Scientist: A tryptophan sits at the start of a helix, just after a proline, in the site we are considering on a helix-turn-helix protein from Antricoccus suffuscus.

The target sequence is: MMGSMPRYAVTGLDRDALTQARIARGLTQEDLAIKLNVATNTVRNWETGRGNPMPNTFALLLRVLNISRSELLLEAEDALDALADYRRRAGLSQREAAGATGLPWHRLREIERGVRVATTIEAQTIAGAYGIAADDVTTANQRLHSYRHNEQT

The starting design, an 82-residue minibinder, is: MKISDKYEKNPSKEELADDIFSIIKFLMPLAPKSSLEPKFEETYKKFMEKYNKGNLTKEELLEFLDKFYEIYLEMIKELEAQ

Structure prediction before any mutation:
């Protein structure tokens, strides 16, 4: 379950799929914004990587475009996996993960929250402790980092 | 900013020692590959001598934590550049 908040704009939005789905329905960004009761600039921001819809708005977006959730999310299963999810599947608390990785606990916390991009060595160490590939660590870390800083995923 | 400044609550001595040992565990296998090995070994030896005597104050633990974290940052930077 995602944390309290929500702040939890939807993660993993496939920006190109959104643009293609909108265009396929003959809608301008303004047309779609009106249907969603949001500003036109908000739709533009979603399509250019500068924002993400909140869950209730995303649900309406799916209805307006008459498409499934999987059509607008980058590999929907992978898009929801943050480093904290991998840690929890490994059965580790944050402190246990710090002990298992050897990373300073607040630095590991920053990496998990996407505040900090892990170095290559840090990612390899986290991968070993969480039982996943280093590429999975980098993907989850950089995706959340980009989301927090409104950068392209 | 020093890592010691990032604690939100007054940490216990046990918490501080655990954090120090976590960093040591991370650095130990990397130290032989790094020009910082002598600095790490000197800091480790001083820490263990005081730790084994049981006399470390919270302030001393914070100082060692900052020293090990500084070594951590420098060693990672060096090894990533290789």
């Amino acid at each position: 379950m995602m944390g309290s908040m929500p702040r939890y704009a939807v993660t993993g939005l496939d920006r190109d799929a959104l643009t293609q789905a909108r265009i396929a329905r003959g809608l301008t960004q303004e047309d779609l914004a009106i249907k969603l009761n949001v500003a036109t600039n908000t739709v533009r921001n979603w399509e250019t990587g500068r924002g993400n819809p909140m869950p209730n708005t995303f649900a309406l977006l799916l209805r307006v475009l008459n498409i499934s959730r999987s059509e607008l999310l980058l590999e929907a299963e992978d898009a929801l996996d943050a480093l904290a999810d991998y840690r929890r599947r490994a059965g580790l608390s944050q402190r246990e993960a710090a002990g298992a990785t050897g990373l300073p606990w607040h630095r590991l916390r920053e990496i998990e929250r996407g505040v900090r991009v892990a170095t290559t060595i840090e990612a390899q160490t986290i991968a070993g402790a969480y039982g996943i590939a280093a590429d999975d660590v980098t993907t989850a870390n950089q995706r959340l980092h980009s989301y927090r800083h409104n950068e392209q995923t | 900013m020093k890592i010691s400044d990032k604690y939100e609550k007054n940490p216990s001595k046990e918490e501080l020692a655990d954090d120090i040992f976590s960093i040591i565990k991370f650095l130990m296998p990397l130290a032989p590959k790094s020009s910082l090995e002598p600095k790490f070994e000197e800091t480790y030896k001083k820490f263990m001598e005081k730790y084994n005597k049981g006399n470390l104050t919270k302030e001393e633990l914070l100082e060692f934590l900052d020293k090990f974290y500084e070594i951590y940052l420098e060693m990672i930077k060096e090894l990533e550049a290789q």

How do they meet?

Colleague: The binder's N-terminal loop and its first and third helices lie against the target around Pro104 and Trp105, reaching Arg95 and Ile121 as well. Every structure and every verdict on binding here comes from computation, with nothing measured.

Scientist: The first step pairs Tyr7Val with Phe26Met. The binder's Tyr7, in the loop, rests on the target's Trp105, and Phe26, in the first helix, covers Gly102, Leu103, Ile121 and Thr125. What happens?

Colleague: The pair scores below the starting design. The variant has no reliable placement on the target, so its contacts are unknown. Losing flat aromatic surface may be the cause, but either substitution could be responsible.

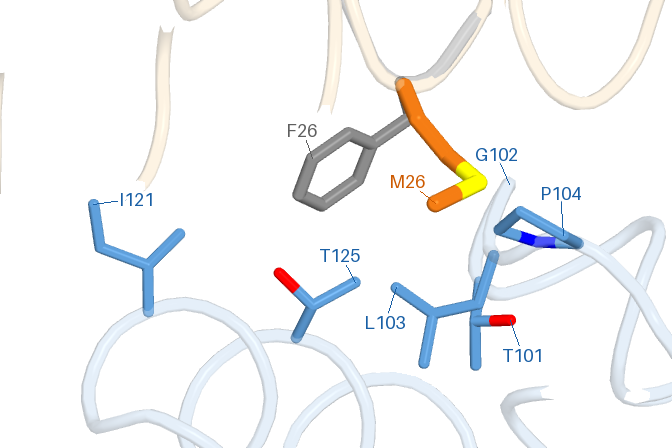
Phe26Met near the target's Gly102, Leu103 and Ile121, with the old side chain gray, the new one orange and target residues blue. Throughout, dashed lines are the polar contacts of just the one model drawn; only those that persist from model to model count as bonds in the text.

Scientist: What about Glu15Trp with Ser22Tyr, both in the first helix? Glu15 forms a salt bridge with the target's Arg95, and Ser22 lies against its Gly102.

Colleague: That is a predicted loss, and the binding mode becomes uncertain. Tryptophan cannot supply the negative charge, and tyrosine may be too large for the serine's space. The two effects cannot be separated.

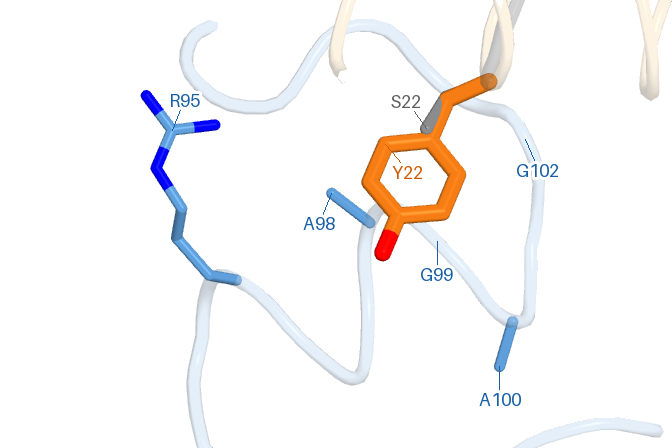
Ser22Tyr beside the target's Ala98, Gly99 and Gly102.

Scientist: Now Ser22Ile replaces that same serine, together with Glu80Met. Glu80, in the third helix, packs along the target's Thr119 to Ile121, hydrogen bonding to Thr119 and to the backbone of Thr120 and Ile121.

Colleague: The combination is predicted to be damaging, with no dependable pose. A carboxylate suits the exposed backbone NH groups where a helix begins, and methionine is a poor stand-in, though the isoleucine could also contribute.

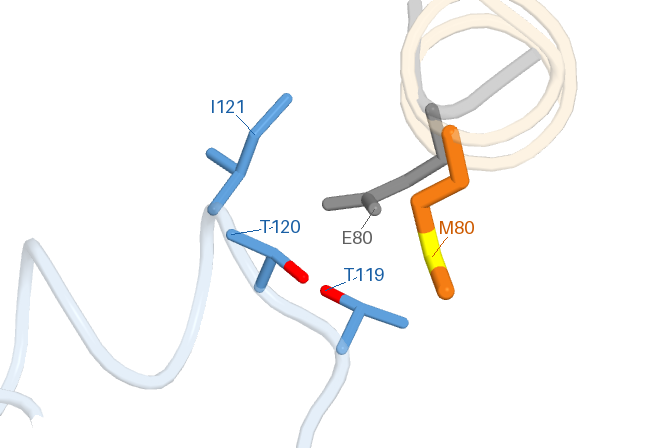
Glu80Met near the target's Thr119, Thr120 and Ile121.

Scientist: And Ser22Thr with Lys25Met? These neighbors in the first helix meet the target at Gly102 and, through a hydrogen bond from the lysine, at the backbone of Gly99.

Colleague: This variant scores below the start, and where it sits is unclear. Methionine cannot donate that hydrogen bond, and threonine adds a branch close to the target. Either might matter.

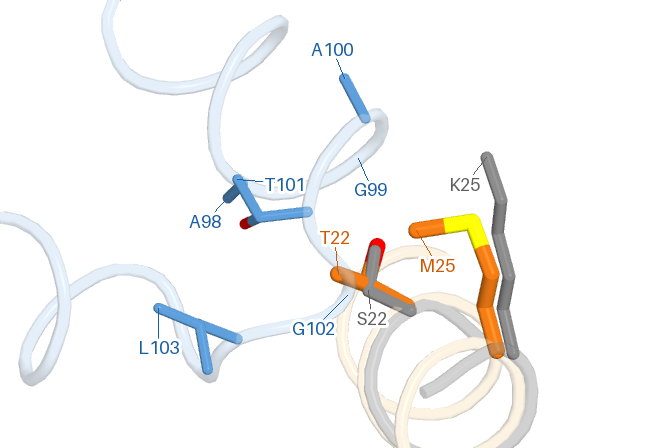
Lys25Met and Ser22Thr beside the target's Ala98, Gly99 and Gly102.

Scientist: Take Lys6Ile alone. This loop lysine lies on the target's His106 and pairs with its Glu110.

Colleague: It gives a predicted loss, without a trustworthy model of the complex. Isoleucine has neither the reach nor the charge for the salt bridge, which is a plausible explanation.

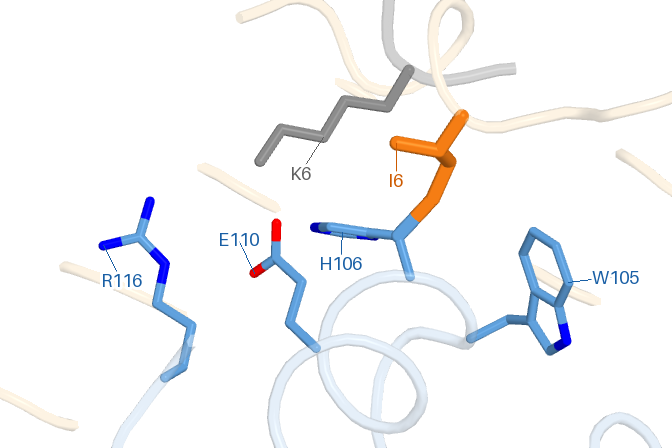
Lys6Ile near the target's His106 and Glu110.

Scientist: How does Lys25Arg fare, at the lysine that bonds to the target's Gly99 backbone?

Colleague: It is predicted to be tolerated, scoring about level with the start, and is not kept. Arginine makes the same hydrogen bond, while the binder's Glu80 trades a bond to Thr119 for one to Thr120. Either long, positive donor seems to serve.

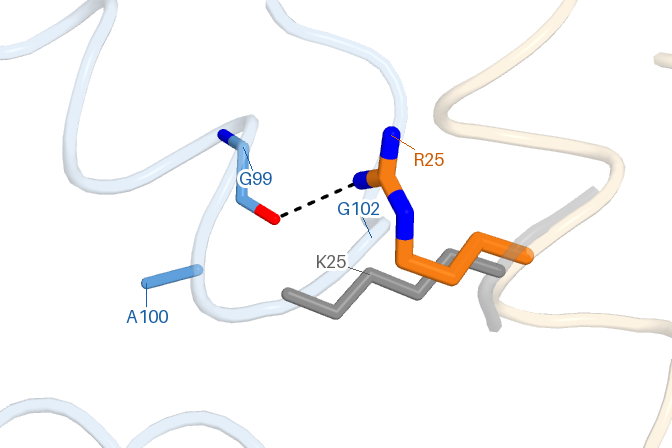
Lys25Arg beside the target's Gly99 and Ala100.

Scientist: Next is Ile3Tyr, in the loop, where the isoleucine touches the target's Pro104 and His106.

Colleague: That is a predicted gain, and it becomes the best design so far. Tyrosine keeps those contacts, packs on Trp105, and hydrogen bonds to that residue, including its backbone. A ring with a polar tip probably suits a patch offering both flat surfaces and bonding partners. Elsewhere, the binder's Tyr69 gains contact with His106 and its Leu30 with Ile121, while Ser22 eases away from Gly102. The salt bridges from Lys6 to Glu110 and Glu8 to Arg109 disappear, so neither looks indispensable.

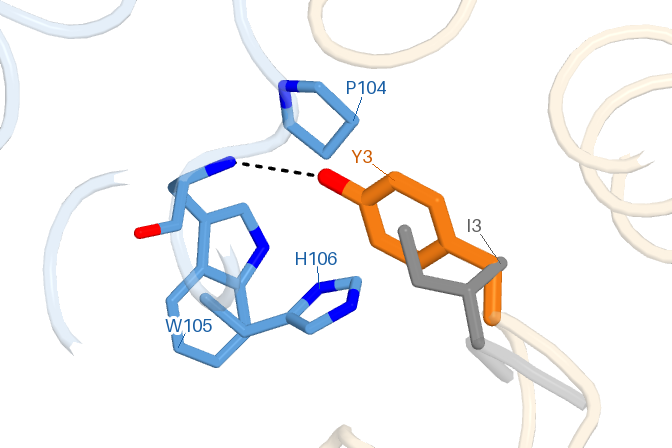
Ile3Tyr among the target's Pro104, Trp105 and His106.

Scientist: With Tyr3 in place, what does Ile76Leu do? This third-helix isoleucine now rests on the target's Thr119.

Colleague: There is no clear predicted change, so Ile76 stays. Leucine meets Ile121 and Glu122 instead. The binder's Glu8 recovers its salt bridge and Glu80 gains contacts, but Tyr3, Leu30 and Tyr69 lose some. The exchanges may simply cancel.

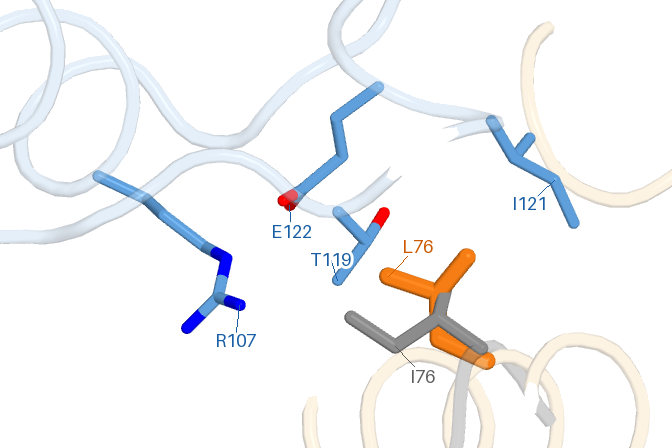
Ile76Leu near the target's Thr119, Ile121 and Glu122.

Scientist: Consider Tyr3Ile with Ala17Val. Tyr3 spans the target's Pro104 to His106, whereas Ala17, in the first helix, has no lasting contact with it.

Colleague: The pair scores below the best design so far and cannot be placed with confidence. Giving up the tyrosine's hydrogen bonds fits the earlier result at that position, although valine, a weaker helix former than alanine, may add a cost.

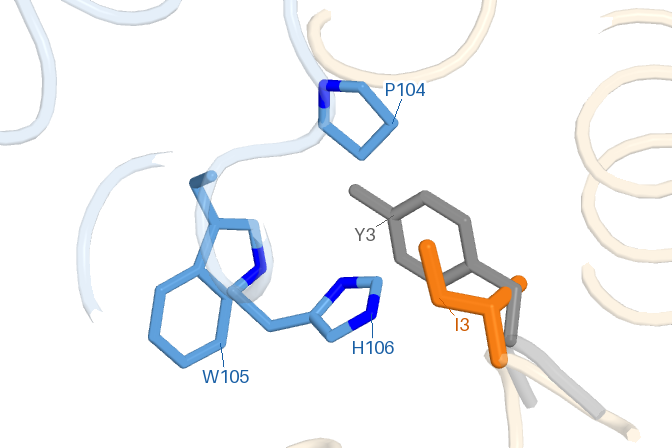
Tyr3Ile beside the target's Pro104, Trp105 and His106.

Scientist: In the third helix, what about Tyr72His with Ile76Val? Tyr72 packs against the target's Pro104 and Arg107 and hydrogen bonds to Glu122, while Ile76 touches Thr119.

Colleague: The predicted loss is large, and no convincing pose emerges. Both side chains shrink, which could leave this helix poorly seated, but the step does not show which matters more.

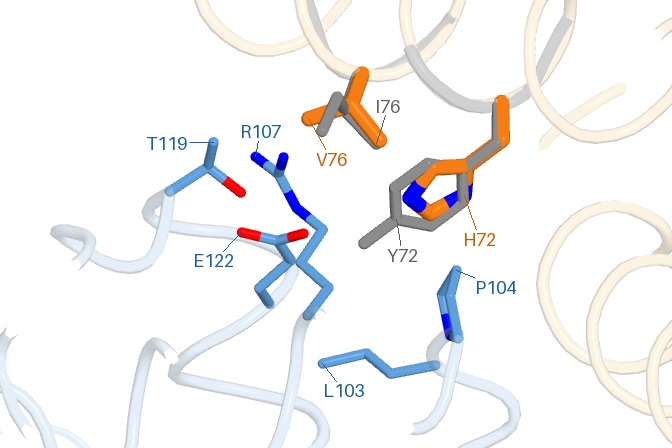
Tyr72His and Ile76Val near the target's Pro104, Arg107, Thr119 and Glu122.

Scientist: Suppose Tyr72Arg comes alone, at that same position between the target's Pro104, Arg107 and Glu122.

Colleague: It is predicted to be severely damaging, leaving the arrangement unresolved. Arginine could in principle pair with Glu122, but it lacks the aromatic ring and would bring positive charge near Arg107.

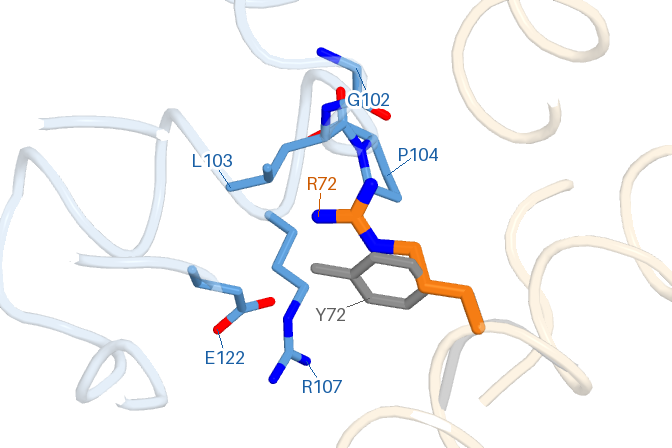
Tyr72Arg near the target's Pro104, Arg107 and Glu122.

Scientist: Then come Tyr69Phe and Glu80Asp, also in the third helix. Tyr69 lies on the target's Pro104 and His106, bonding to the histidine. Glu80 packs on Thr119 and Thr120, and bonds to Thr120 and the backbone there and at Ile121.

Colleague: Together they score below the best design so far, with no secure placement. One removes a hydroxyl and the other shortens the carboxylate's reach, so lost hydrogen bonds at either site could explain it.

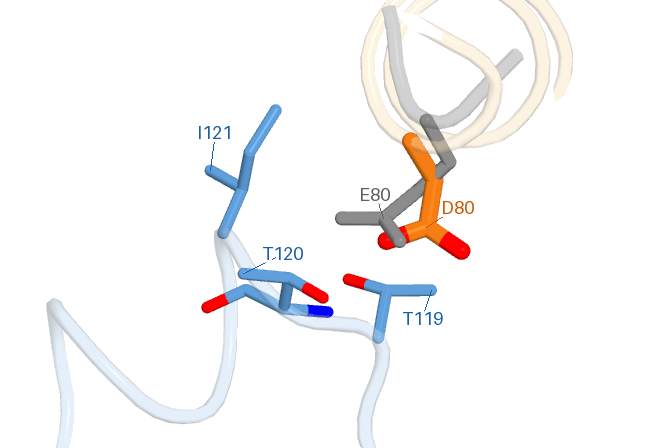
Glu80Asp beside the target's Thr119, Thr120 and Ile121.

Scientist: What of Ser22Gln by itself? The serine now only grazes the target's Ala98, Gly99 and Gly102.

Colleague: That is a predicted loss, and the pose is uncertain. Every replacement so far at this position is larger than serine and appears in a lower-scoring variant. I infer that space is tight, though only glutamine is tested alone.

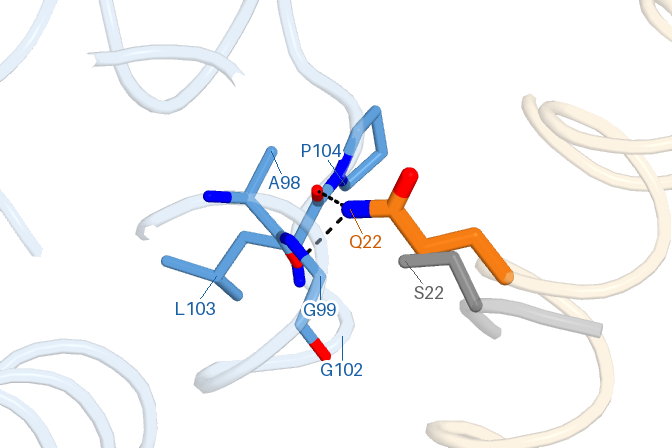
Ser22Gln near the target's Ala98, Gly99 and Gly102.

Scientist: And Tyr72Leu, replacing the ring that lies on the target's Pro104 and Arg107 and bonds to Glu122?

Colleague: It scores far below the best design so far, with no reliable complex. Hydrophobicity alone seems insufficient. Histidine, arginine and leucine all lack tyrosine's combination of a broad ring and a far-reaching hydroxyl, which is probably what this position needs.

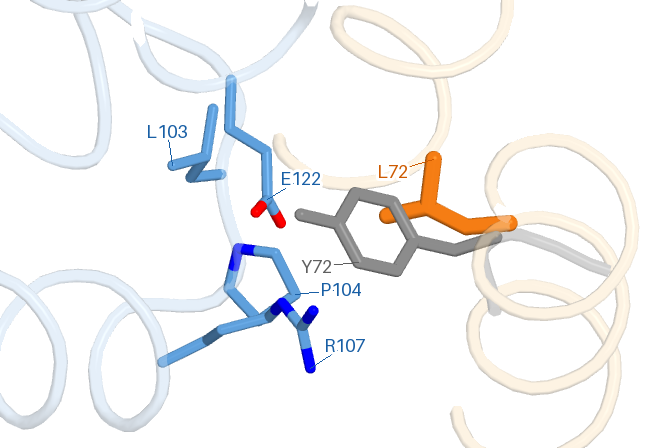
Tyr72Leu near the target's Pro104, Arg107 and Glu122.

Scientist: Now we have Ser12Pro, in the loop before the first helix, with Leu36Gln, in the second helix. Neither original residue touches the target consistently.

Colleague: The pair is predicted to be advantageous, and both are carried forward. The new residues make no steady contact either. Elsewhere, the binder's Tyr3 gains a bond to the His106 backbone but stops packing on Trp105. Lys6 regains Glu110 while nearing the like-charged Arg116, and Phe26 loses Ile121 and Thr125. These mixed shifts do not explain the gain. Proline might stiffen the loop, but neither substitution can be credited separately.

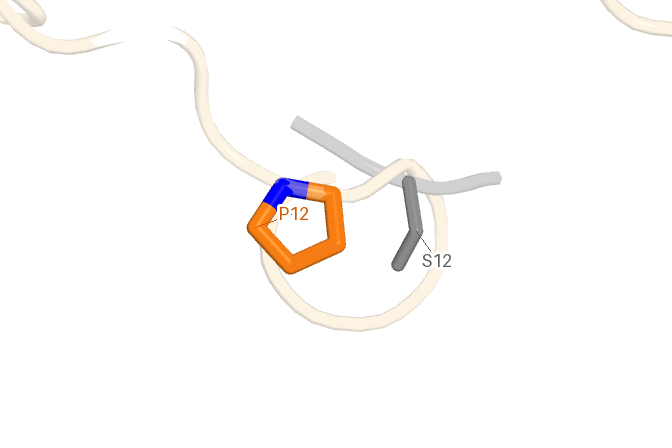
Ser12Pro, with no target residue close enough to be drawn.

Scientist: On that background, how do Ile23Val and Phe26Met fare? In the first helix, Ile23 touches the target's Pro104, and Phe26 covers Gly102 and Leu103.

Colleague: They bring a large predicted loss, and the binder's position is no longer well defined. Trimming a methyl group and removing a ring may together leave this target loop poorly covered.

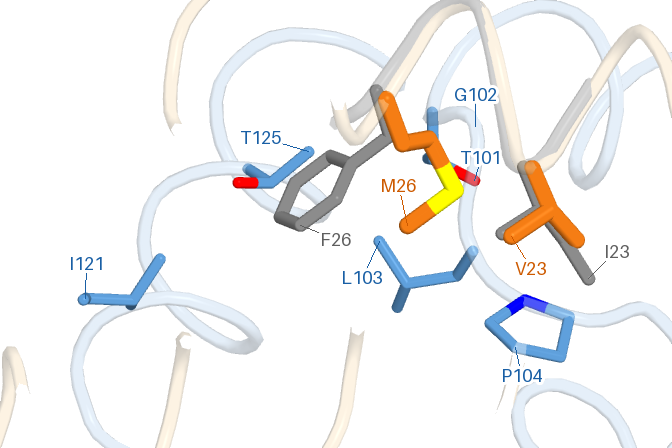
Phe26Met and Ile23Val near the target's Gly102, Leu103 and Pro104.

Scientist: What about Phe26Arg with Tyr69Leu? Phe26 has those same contacts, and Tyr69 now packs on the target's Pro104 and Arg107, hydrogen bonding to the arginine.

Colleague: This variant scores far below the best design so far, without a credible pose. It puts a charge on a largely nonpolar patch and removes rings from both helices. Either could be costly, and neither position is changed alone.

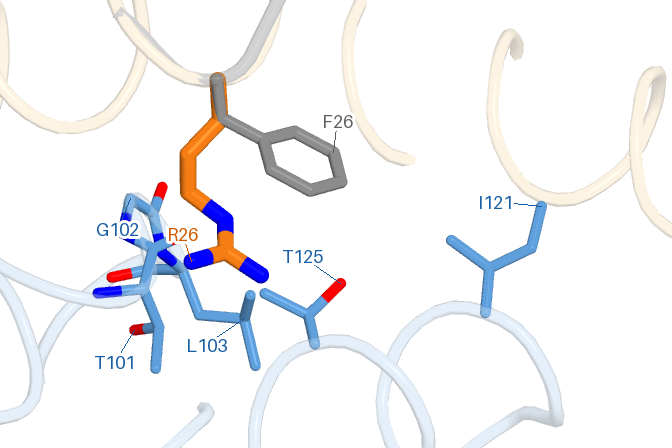
Phe26Arg near the target's Gly102, Leu103 and Ile121.

Scientist: Next, Leu30Phe comes with Ile76Leu. Leu30, in the first helix, now has no persistent target contact, and Ile76 touches the target's Thr119 and Ile121.

Colleague: That is a predicted gain, and both enter the best design so far. Leu76 packs against Ile121 and Glu122, while Phe30 makes no steady contact. Ile76Leu alone is neutral in the earlier design, so phenylalanine may help through the binder's own packing, or the two may cooperate. The contacts leave that open.

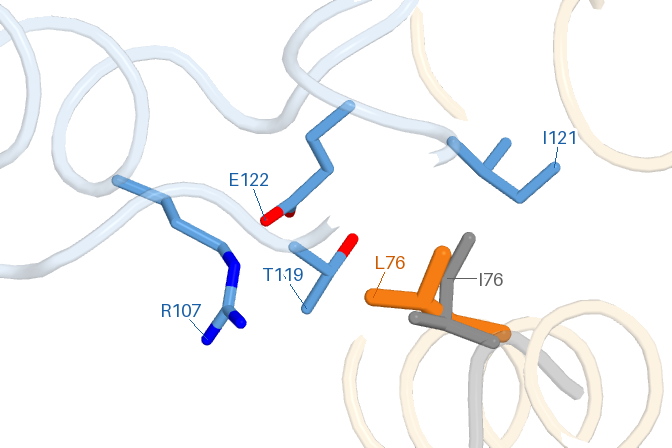
Ile76Leu beside the target's Thr119, Ile121 and Glu122.

Scientist: And Tyr3Ile with Gln36Met? Tyr3 rests on the target's Pro104 and His106 and bonds to the backbone of Trp105 and His106. Gln36 has no regular partner on the target.

Colleague: The pair is predicted to be severely damaging, with no dependable placement. Isoleucine cannot make those side-chain hydrogen bonds, in keeping with the other comparisons at position 3, though methionine may share the blame.

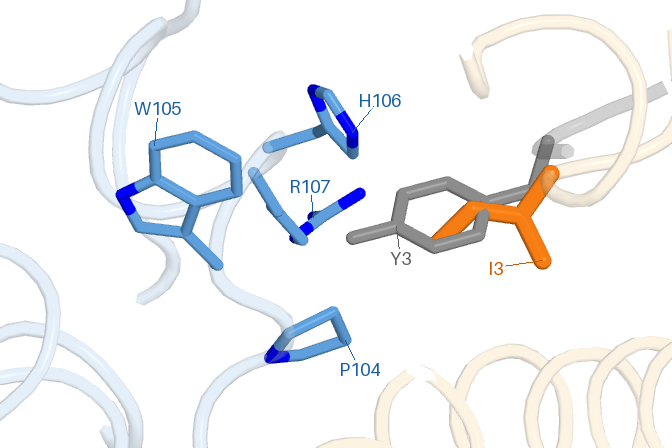
Tyr3Ile near the target's Pro104, Trp105 and His106.

Scientist: Which design comes out best overall?

Colleague: The one carrying Ile3Tyr, Ser12Pro, Leu30Phe, Leu36Gln and Ile76Leu. It scores far above the start, and its predicted interface is confident.

Its sequence is: MKYSDKYEKNPPKEELADDIFSIIKFLMPFAPKSSQEPKFEETYKKFMEKYNKGNLTKEELLEFLDKFYEIYLEMLKELEAQ

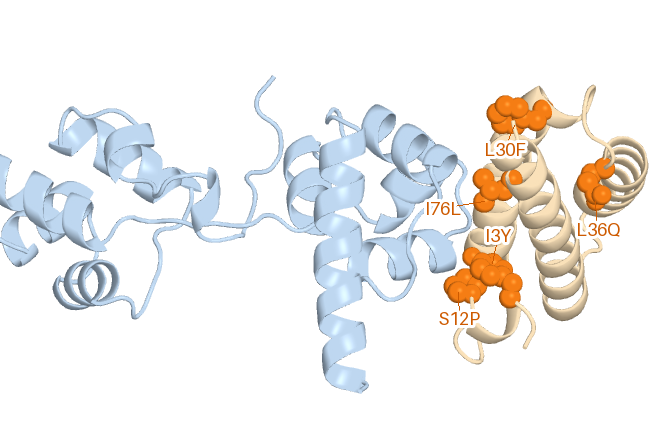
The whole final complex, with the target pale blue, the binder pale orange and side chains that differ from the start as orange spheres.

Scientist: So what does this target want from a binder?

Colleague: The predictions favor surrounding its Pro104 with the binder's Tyr3, Ile23, Tyr69 and Tyr72, the tyrosines supplying both packing and hydrogen bonds. The evidence is clearest for Tyr3, bonding to the backbone of Trp105 and His106, and for Tyr72, reaching Glu122. Paired substitutions also suggest keeping aromatic rings at binder positions 7 and 26, over the target's Trp105 and Leu103. Leucines at 76 and 79 cover its Ile121.

Around that core, the modelled interface uses the binder's Glu15 and Asp19 against Arg95, Lys6 near His106 and Glu110, lysine or arginine at 25 for the Gly99 backbone, and Glu80 for the backbone of Thr120 and Ile121. Positions without steady target contact can matter too. The predictions argue against enlarging Ser22, replacing the interface tyrosines, or exchanging charged contacts for hydrophobic side chains.